Q: The target is a beta-hydroxyacyl-ACP dehydratase from Micromonosporaceae: MTFASPLATPVTLLHSDGASVAARVRLDHGDPAFTGHYPGFPVLPGVLAVEYAGAALRAARPEGAWELRGIGNARFRRPIRPGDVLTIDLDLTEAGDGLAVRAKLATEDGPAADLRLDYADGRA

The starting binder is a nanobody: QVQLQESGGGLVQAGGSLRLSCAVSGISVSDYLMYWYRQAPGKQRELVAIIYQDDIAEYADSAKGRFTISRDNTKNTVYLQMDNLKPEDTAVYYCNAEQVLPNYWGQGTQVTVSS

Here is the predicted structure of the unmutated complex.
Amino acid sequence: MTFASPLATPVTLLHSDGASVAARVRLDHGDPAFTGHYPGFPVLPGVLAVEYAGAALRAARPEGAWELRGIGNARFRRPIRPGDVLTIDLDLTEAGDGLAVRAKLATEDGPAADLRLDYADGRA
Amino acid sequence: QVQLQESGGGLVQAGGSLRLSCAVSGISVSDYLMYWYRQAPGKQRELVAIIYQDDIAEYADSAKGRFTISRDNTKNTVYLQMDNLKPEDTAVYYCNAEQVLPNYWGQGTQVTVSS
Repeated sequence: MTFASPLATPVTLLHSDGASVAARVRLDHGDPAFTGHYPGFPVLPGVLAVEYAGAALRAARPEGAWELRGIGNARFRRPIRPGDVLTIDLDLTEAGDGLAVRAKLATEDGPAADLRLDYADGRA
Repeated sequence: QVQLQESGGGLVQAGGSLRLSCAVSGISVSDYLMYWYRQAPGKQRELVAIIYQDDIAEYADSAKGRFTISRDNTKNTVYLQMDNLKPEDTAVYYCNAEQVLPNYWGQGTQVTVSS
């Protein structure tokens, strides 16, 4: 079985320091993430929102092989739609041998998702 | 431990109304995306409505203007108000609670709309 990245468009890193990351991506109307999800009201699947948070982390911290170990909480406040500019803001906290990440995703319409994620560095 | 129990289905004439309820125990409806799906005989299950945690609702085209999803956090219950029903709405309706991964399903309630 071969796995490909589920994300059609790479994120653009806007800012990164030791504890904060900001990134952005425009979700094309033709993005395959929306195929079949759902006819008549295409919306970004929640699992791909988590993948975008991971993409932002990896863009900001390329020295790690960050692997998602757990999802502590996921709140999906508003839909994320084709054509949206998705902004991704991460707060990073060292947690033992990994990172605790609070991810806030937003569109032009306002806050869309608030995710609490735990990553480990697979290279460690 | 987690249970989703749909009710409120039944037989109704075209043009009529029904209100479906999904009573939830074991989790809080305020912490989940809540969905209504339906499946007619011989067809694939289709999404009808979503309610997000900020109470923003989205509807399939077949439901827009006729159906309303809502929730009552104090009763831990999700509703689907269905107005101006049509024979094409005949299906088993399912409630679903999701965060990121699949998740919890009810057993379904039959809605039959006669012409």

Where do they meet?

A: Mainly along the target's strand and loop from Ile71 to Arg81, rich in arginine and centred on Phe76. Nearby, the target offers a hydrophobic patch around Val47 and Val50 and a loop bearing Tyr38 and Phe41. Numbering is sequential along each chain, not by an antibody scheme. However plausible they seem, all the structures and binding effects here are computed, not measured. Each step is compared with the template, meaning the best design so far.

Q: Are the swaps L33Y and Y59N predicted to let the binder engage the target more strongly?

A: No, far less strongly. In the template, the binder's Leu33 in CDR1 rests on the target's Phe76, while its Tyr59 in CDR2 only grazes the target's Phe41. The variant has no reliable modelled pose. A bulkier residue at 33 may crowd the interface, but the swaps cannot be judged separately.

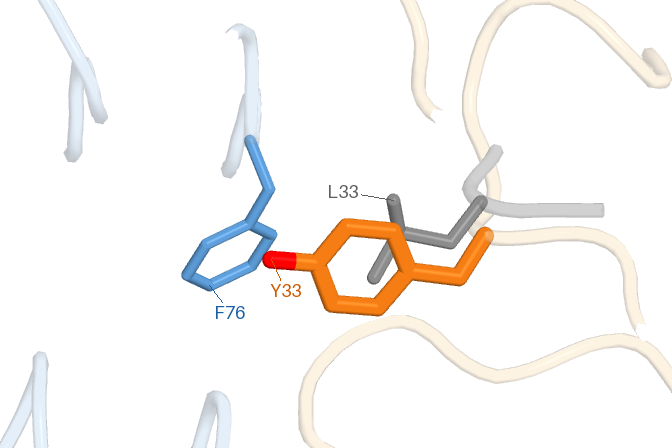
L33Y beside the target's Phe76, with the old side chain gray, the new one orange and target residues blue. Each close-up shows one of several predicted models, with close polar atoms joined by dashes; a bond that most other predictions lack is treated as absent in the text.

Q: Is the variant with L33Q and V100L predicted to be the better binder?

A: No, it is predicted worse. The binder's Gln33 still meets the target's Phe76, though a polar amide probably suits that ring less than leucine does. In CDR3, Val100 sits against the target's Val47, Val50, Ile71 and Phe76, and leucine extends this to Gly46 and Ala74. Yet hydrogen bonds disappear elsewhere, from the binder's Tyr37 to the target's Tyr38 and from the binder's Gln53 to the Phe76 backbone. Touching more residues need not mean fitting better.

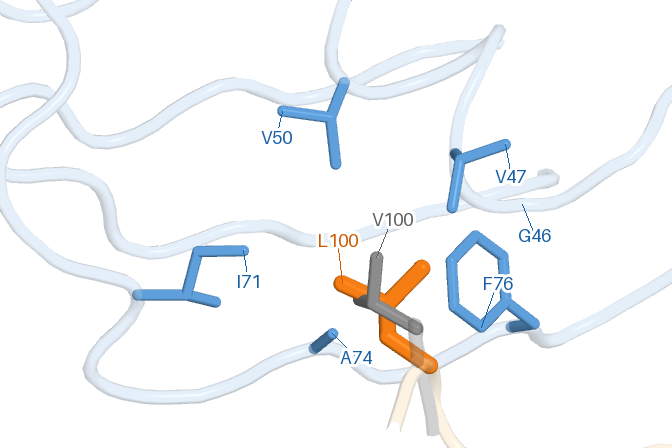
V100L among the target's Gly46, Val47, Val50, Ile71, Ala74 and Phe76.

Q: Suppose S30Y were introduced. What would happen to predicted binding?

A: Probably little change at all. Ser30 in the binder's CDR1 just brushes the target's Arg75, whereas tyrosine lies against it and forms a hydrogen bond. The contacts don't explain why this brings no gain, and the template keeps serine.

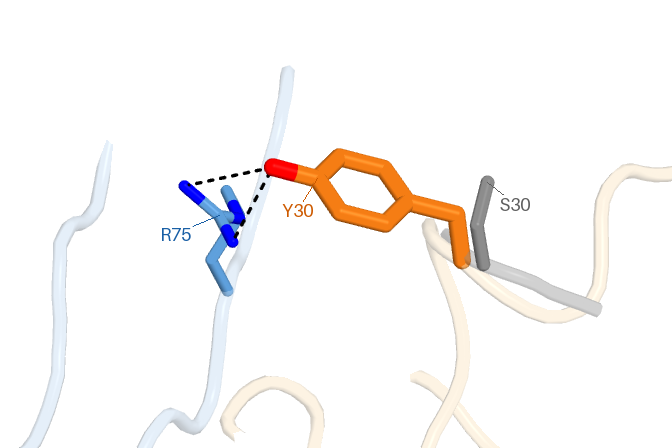
S30Y next to the target's Arg75.

Q: So if I introduce Y52H, does predicted binding go down?

A: Yes, it drops sharply. Tyr52 in the binder's CDR2 lies along the target's Phe76, Arg77, Arg78 and Pro79, and with histidine no dependable pose emerges. This lone swap suggests that a smaller, more polar ring cannot replace tyrosine's broad surface.

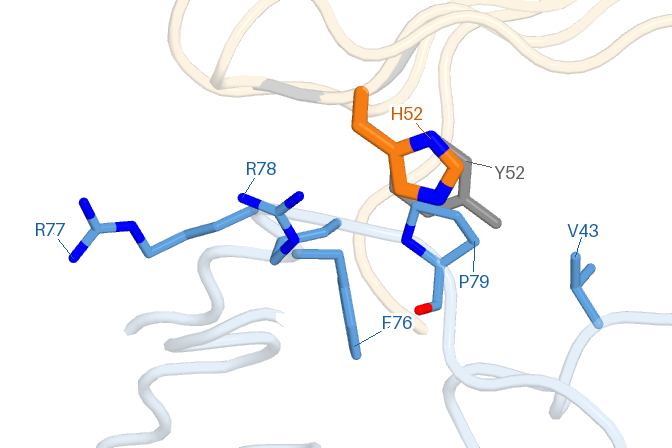
Y52H with the target's Val43 and Phe76 through Pro79.

Q: Should we expect Y52L, I56V and E58W together to strengthen the hold on the target?

A: No, the predicted hold is much weaker. All three are in CDR2. Besides losing the Tyr52 ring, the binder shortens Ile56, which covers the target's Arg78 and Pro79. It also gives up Glu58, which touches the target's Phe41 and Pro79 and forms a salt bridge with Arg81. The variant cannot be placed with confidence, and any of these changes could be responsible.

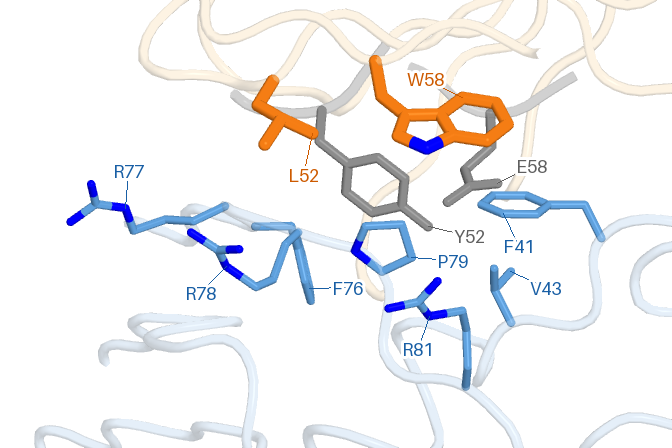
Y52L and E58W near the target's Phe41, Phe76, Pro79 and Arg81.

Q: Do Y52V and V100L make a better binder in the predictions?

A: No, a far worse one, with no trustworthy pose. Valine probably cannot span the target's stretch from Phe76 to Pro79 as the binder's Tyr52 does. The earlier variant carrying Leu100 still had a defined pose, so suspicion falls mainly on position 52, though this step doesn't isolate it.

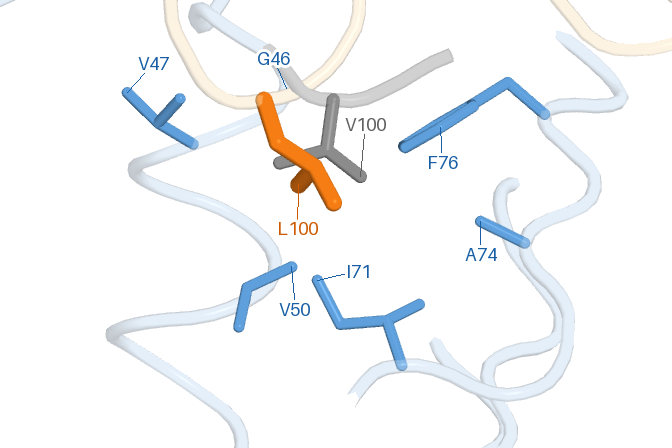
V100L facing the target's Val47, Val50, Ile71 and Phe76.

Q: Suppose the binder took Q99R and V100W. What is expected then?

A: Binding would probably weaken greatly. The binder's Gln99 only skims the target's Asn73 and Ala74, while its Val100 nestles into the hydrophobic patch. Tryptophan may be too large there, and arginine adds positive charge near an already positive site. Without a credible pose, both explanations remain guesses.

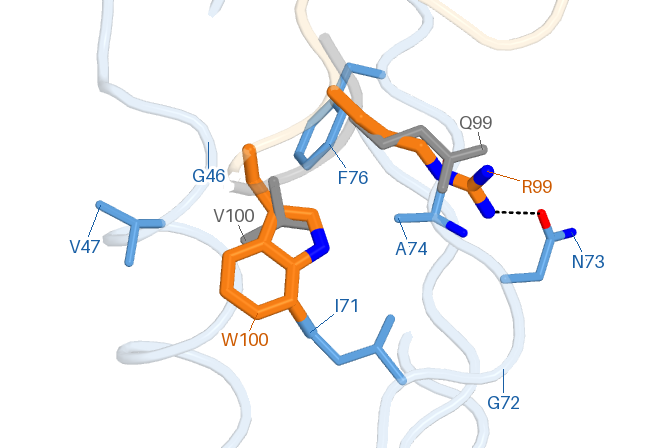
V100W and Q99R near the target's Val47, Ile71, Asn73, Ala74 and Phe76.

Q: If I introduce V100P alone, does computed binding fall?

A: Yes, it falls. The binder's Pro100 touches the target's Gly46, Val47 and Phe76 but loses valine's contact with Val50 and Ile71. The binder's Gln99 gains a hydrogen bond to the backbone of the target's Ala74, apparently not enough to compensate. Valine's branched shape seems to fill this patch better than proline's ring.

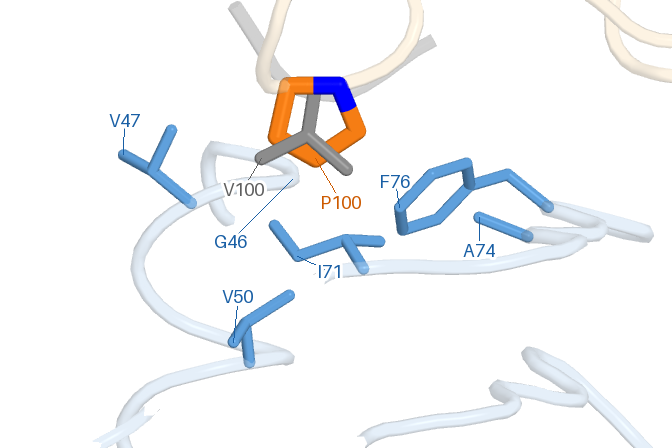
V100P beside the target's Gly46, Val47, Val50, Ile71 and Phe76.

Q: Will D54N give stronger engagement in the model?

A: No, weaker. Asp54 in the binder's CDR2 lies against the target's Arg77, making both a backbone-to-backbone hydrogen bond and a salt bridge. Asparagine keeps the contact and still bonds to that backbone, but being neutral it cannot form the salt bridge. Since the two side chains are so alike in size, charge is the likely difference.

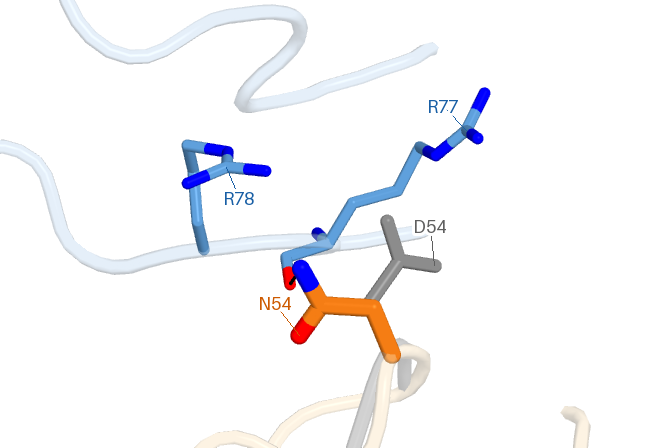
D54N with the target's Arg77 and Arg78.

Q: Is I56R predicted to be the better binder here?

A: No, it is predicted much worse. The binder's Ile56 lays a nonpolar surface on the target's Arg78 and Pro79, and the arginine variant finds no convincing pose. A long, positive side chain is plausibly repelled by the target's neighbouring arginines.

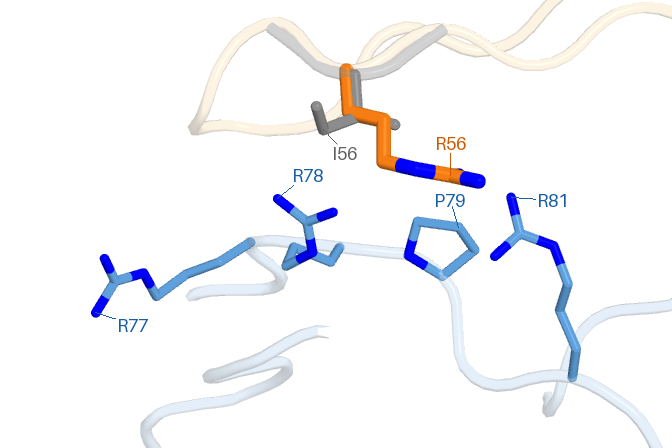
I56R laid onto the template's pose, near the target's Arg77, Arg78, Pro79 and Arg81.

Q: What would Y35G be expected to do to binding?

A: It would likely improve it. Tyr35 in the binder's CDR1 leans on the target's Tyr38, while glycine makes no lasting contact. The binder's Leu33 also loses touch with the target's Phe76, and its Ile50 with Tyr38. In exchange, CDR3 gains: Gln99 settles against the target's Ala74 and bonds to its backbone, and Val100 reaches Gly46. Removing the ring may let the binder seat itself differently. This variant becomes the template.

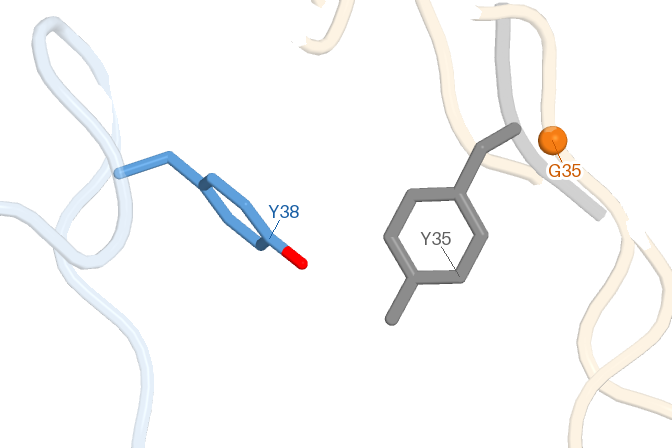
Y35G opposite the target's Tyr38.

Q: And if I introduce L101M, does predicted binding go down?

A: No, it holds about steady. Neither leucine nor methionine at this CDR3 position keeps up a contact with the target, so exchanging one hydrophobic chain for another probably matters little. The template is unchanged.

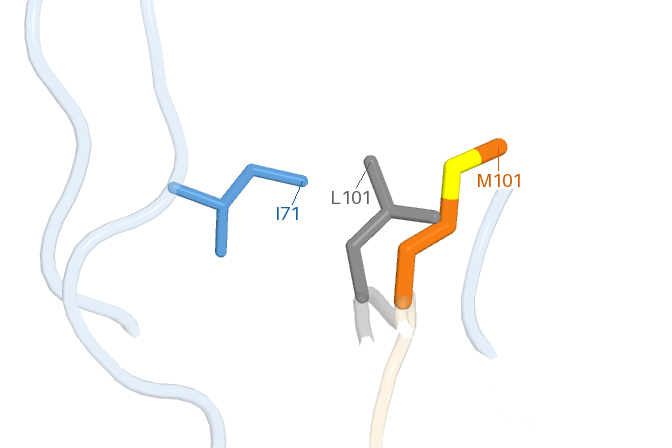
L101M with the target's Ile71.

Q: Are G35K, Q53S and L101M together predicted to make the binder engage more strongly?

A: Yes, more strongly. The binder's Lys35 forms a hydrogen bond with the target's Tyr38, which glycine could not do. Ser53 in CDR2 keeps glutamine's contact with the target's Arg75 and its bonds to the Phe76 backbone, and adds a hydrogen bond to Arg75, though its side chain no longer packs against Phe76. Met101 merely brushes the target's Ile71. The binder's Leu33 and Ile50 also regain the target's Phe76 and Tyr38, respectively. Since L101M alone changed little, the other swaps are likelier contributors, but neither is isolated. All three enter the template.

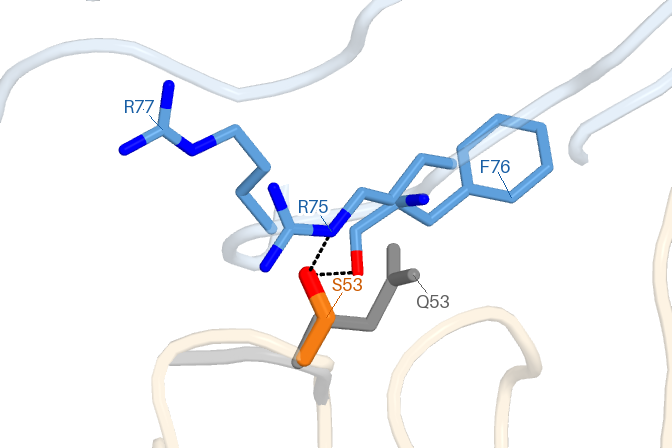
Q53S alongside the target's Arg75, Phe76 and Arg77.

Q: Does the variant with L33W and D54Y come out as the better predicted binder?

A: No, it comes out far worse. The binder's Trp33 keeps the target's Phe76, reaches Val43 and bonds to the Arg77 backbone. Tyr54 hydrogen-bonds to the target's Arg77 and touches Arg78, but aspartate's salt bridge and backbone pairing are gone. Despite some new contacts elsewhere, the binder's Tyr52 comes off the target's Phe76 and Arg77, and its Ile50 off Tyr38. The large rings seem to disturb the central fit, while also sacrificing a useful charge.

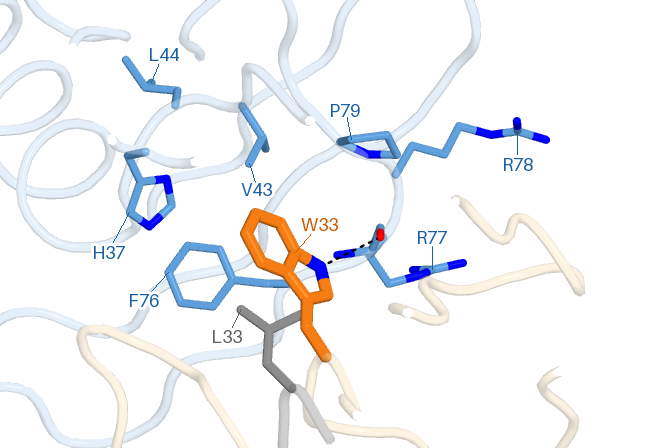
L33W among the target's His37, Val43, Phe76 and Arg77.

Q: Suppose S30L, Y52H and I56L were introduced. How would predicted binding respond?

A: It would probably weaken severely, and no reliable pose is found. The binder's Ser30 has only a glancing contact with the target's Arg75, but Tyr52 and Ile56 together cover the target's loop around Pro79. Y52H alone was similarly damaging on the starting design, so it may be enough to explain this, leaving the leucines' effects unknown.

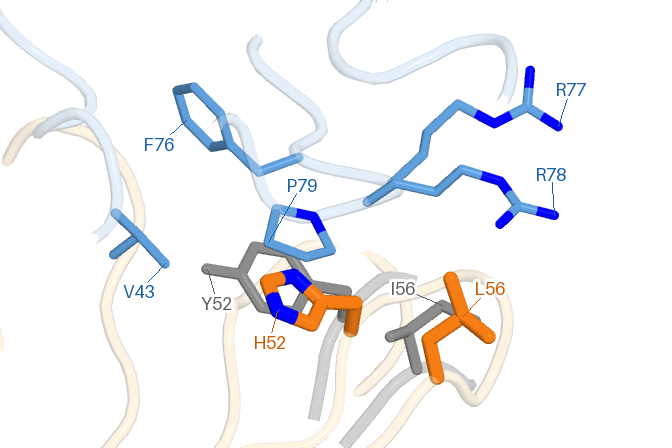
Y52H and I56L by the target's Val43 and Phe76 through Pro79.

Q: If I introduce S30E, D54Q and Q99D, is binding predicted to drop?

A: Yes, steeply. The binder's Glu30 makes no stable contact, even with the target's Arg75 nearby. Gln54 keeps the backbone pairing with the target's Arg77 but loses the salt bridge. Asp99 hardly reaches the target, giving up glutamine's hydrogen bonds to Asn73 and the Ala74 backbone, and the binder's Ser53 stops packing against Arg75. The blame cannot be divided, but acidic groups added elsewhere evidently don't make up for these losses.

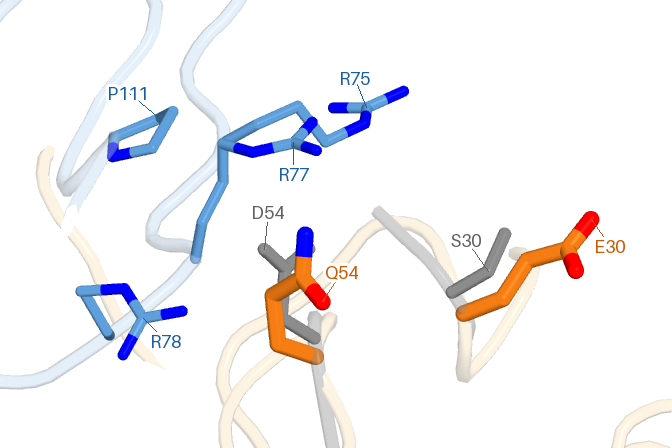
D54Q and S30E near the target's Arg75, Arg77 and Arg78.

Q: Will E58L and P102V let the binder engage more strongly, as modelled?

A: Yes, more strongly. In this template, the binder's Glu58 touches the target's Phe41 and forms a salt bridge with Arg81. Leucine gives up that bridge but rests on both Phe41 and Pro79, and the binder's framework residue Ala60 also comes against Phe41. Position 102 in CDR3 stays clear of the target either way. Better nonpolar packing is a reasonable explanation, although losing proline could help indirectly by changing the loop. Both swaps are kept.

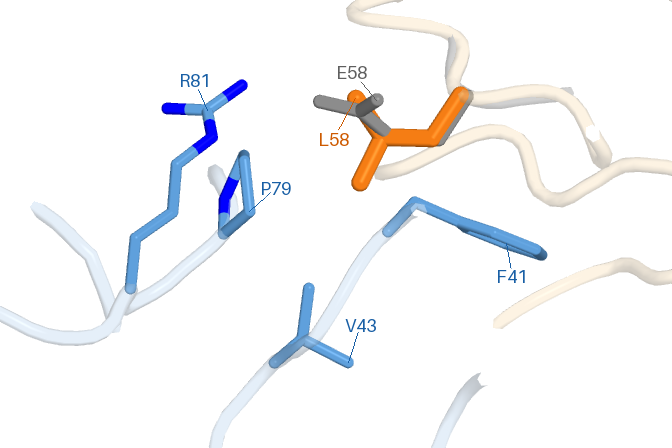
E58L with the target's Phe41, Val43, Pro79 and Arg81.

Q: Which design is best overall?

A: That one, which differs from the start by Y35K, Q53S, E58L, L101M and P102V. It is predicted to bind far better than the starting design, with a confidently modelled interface.

Its sequence is: QVQLQESGGGLVQAGGSLRLSCAVSGISVSDYLMKWYRQAPGKQRELVAIIYSDDIALYADSAKGRFTISRDNTKNTVYLQMDNLKPEDTAVYYCNAEQVMVNYWGQGTQVTVSS

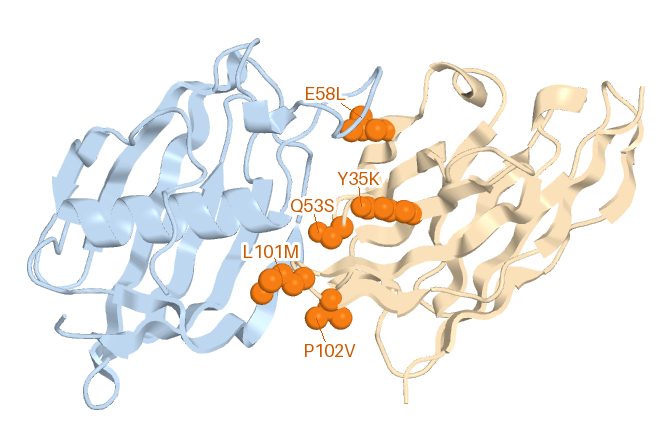
The final complex, with the target pale blue, the binder pale orange and side chains that differ from the start as orange spheres.

Q: What does this target want from a binder?

A: The predictions favor a CDR2 that follows the target from Arg75 to Pro79. That means the binder's Tyr52 for its broad ring, Ser53 bonding to the Phe76 backbone, a negative Asp54 against Arg77, and a nonpolar Ile56 over Arg78 and Pro79. The binder's Asp31 pairs with the target's Arg75, though it is never varied.

Around this core, they favor moderately sized hydrophobic side chains on the binder: Leu33 on the target's Phe76, Val100 in the patch of Val47, Val50 and Ile71, and Leu47, Ile50 and Leu58 around Phe41. The binder's Gln99 bonds to the target's Ala74 backbone, and its Lys35 to Tyr38, where even glycine is predicted to beat the original tyrosine. Some of these preferences rest on combined swaps.

They argue against replacing the binder's Tyr52, neutralizing Asp54, putting arginine at 56 or proline at 100 and, less certainly, adding large rings at 33 or 100. Each salt bridge needs judging separately: the one to the target's Arg77 appears valuable, while the best predicted design does without the one to Arg81.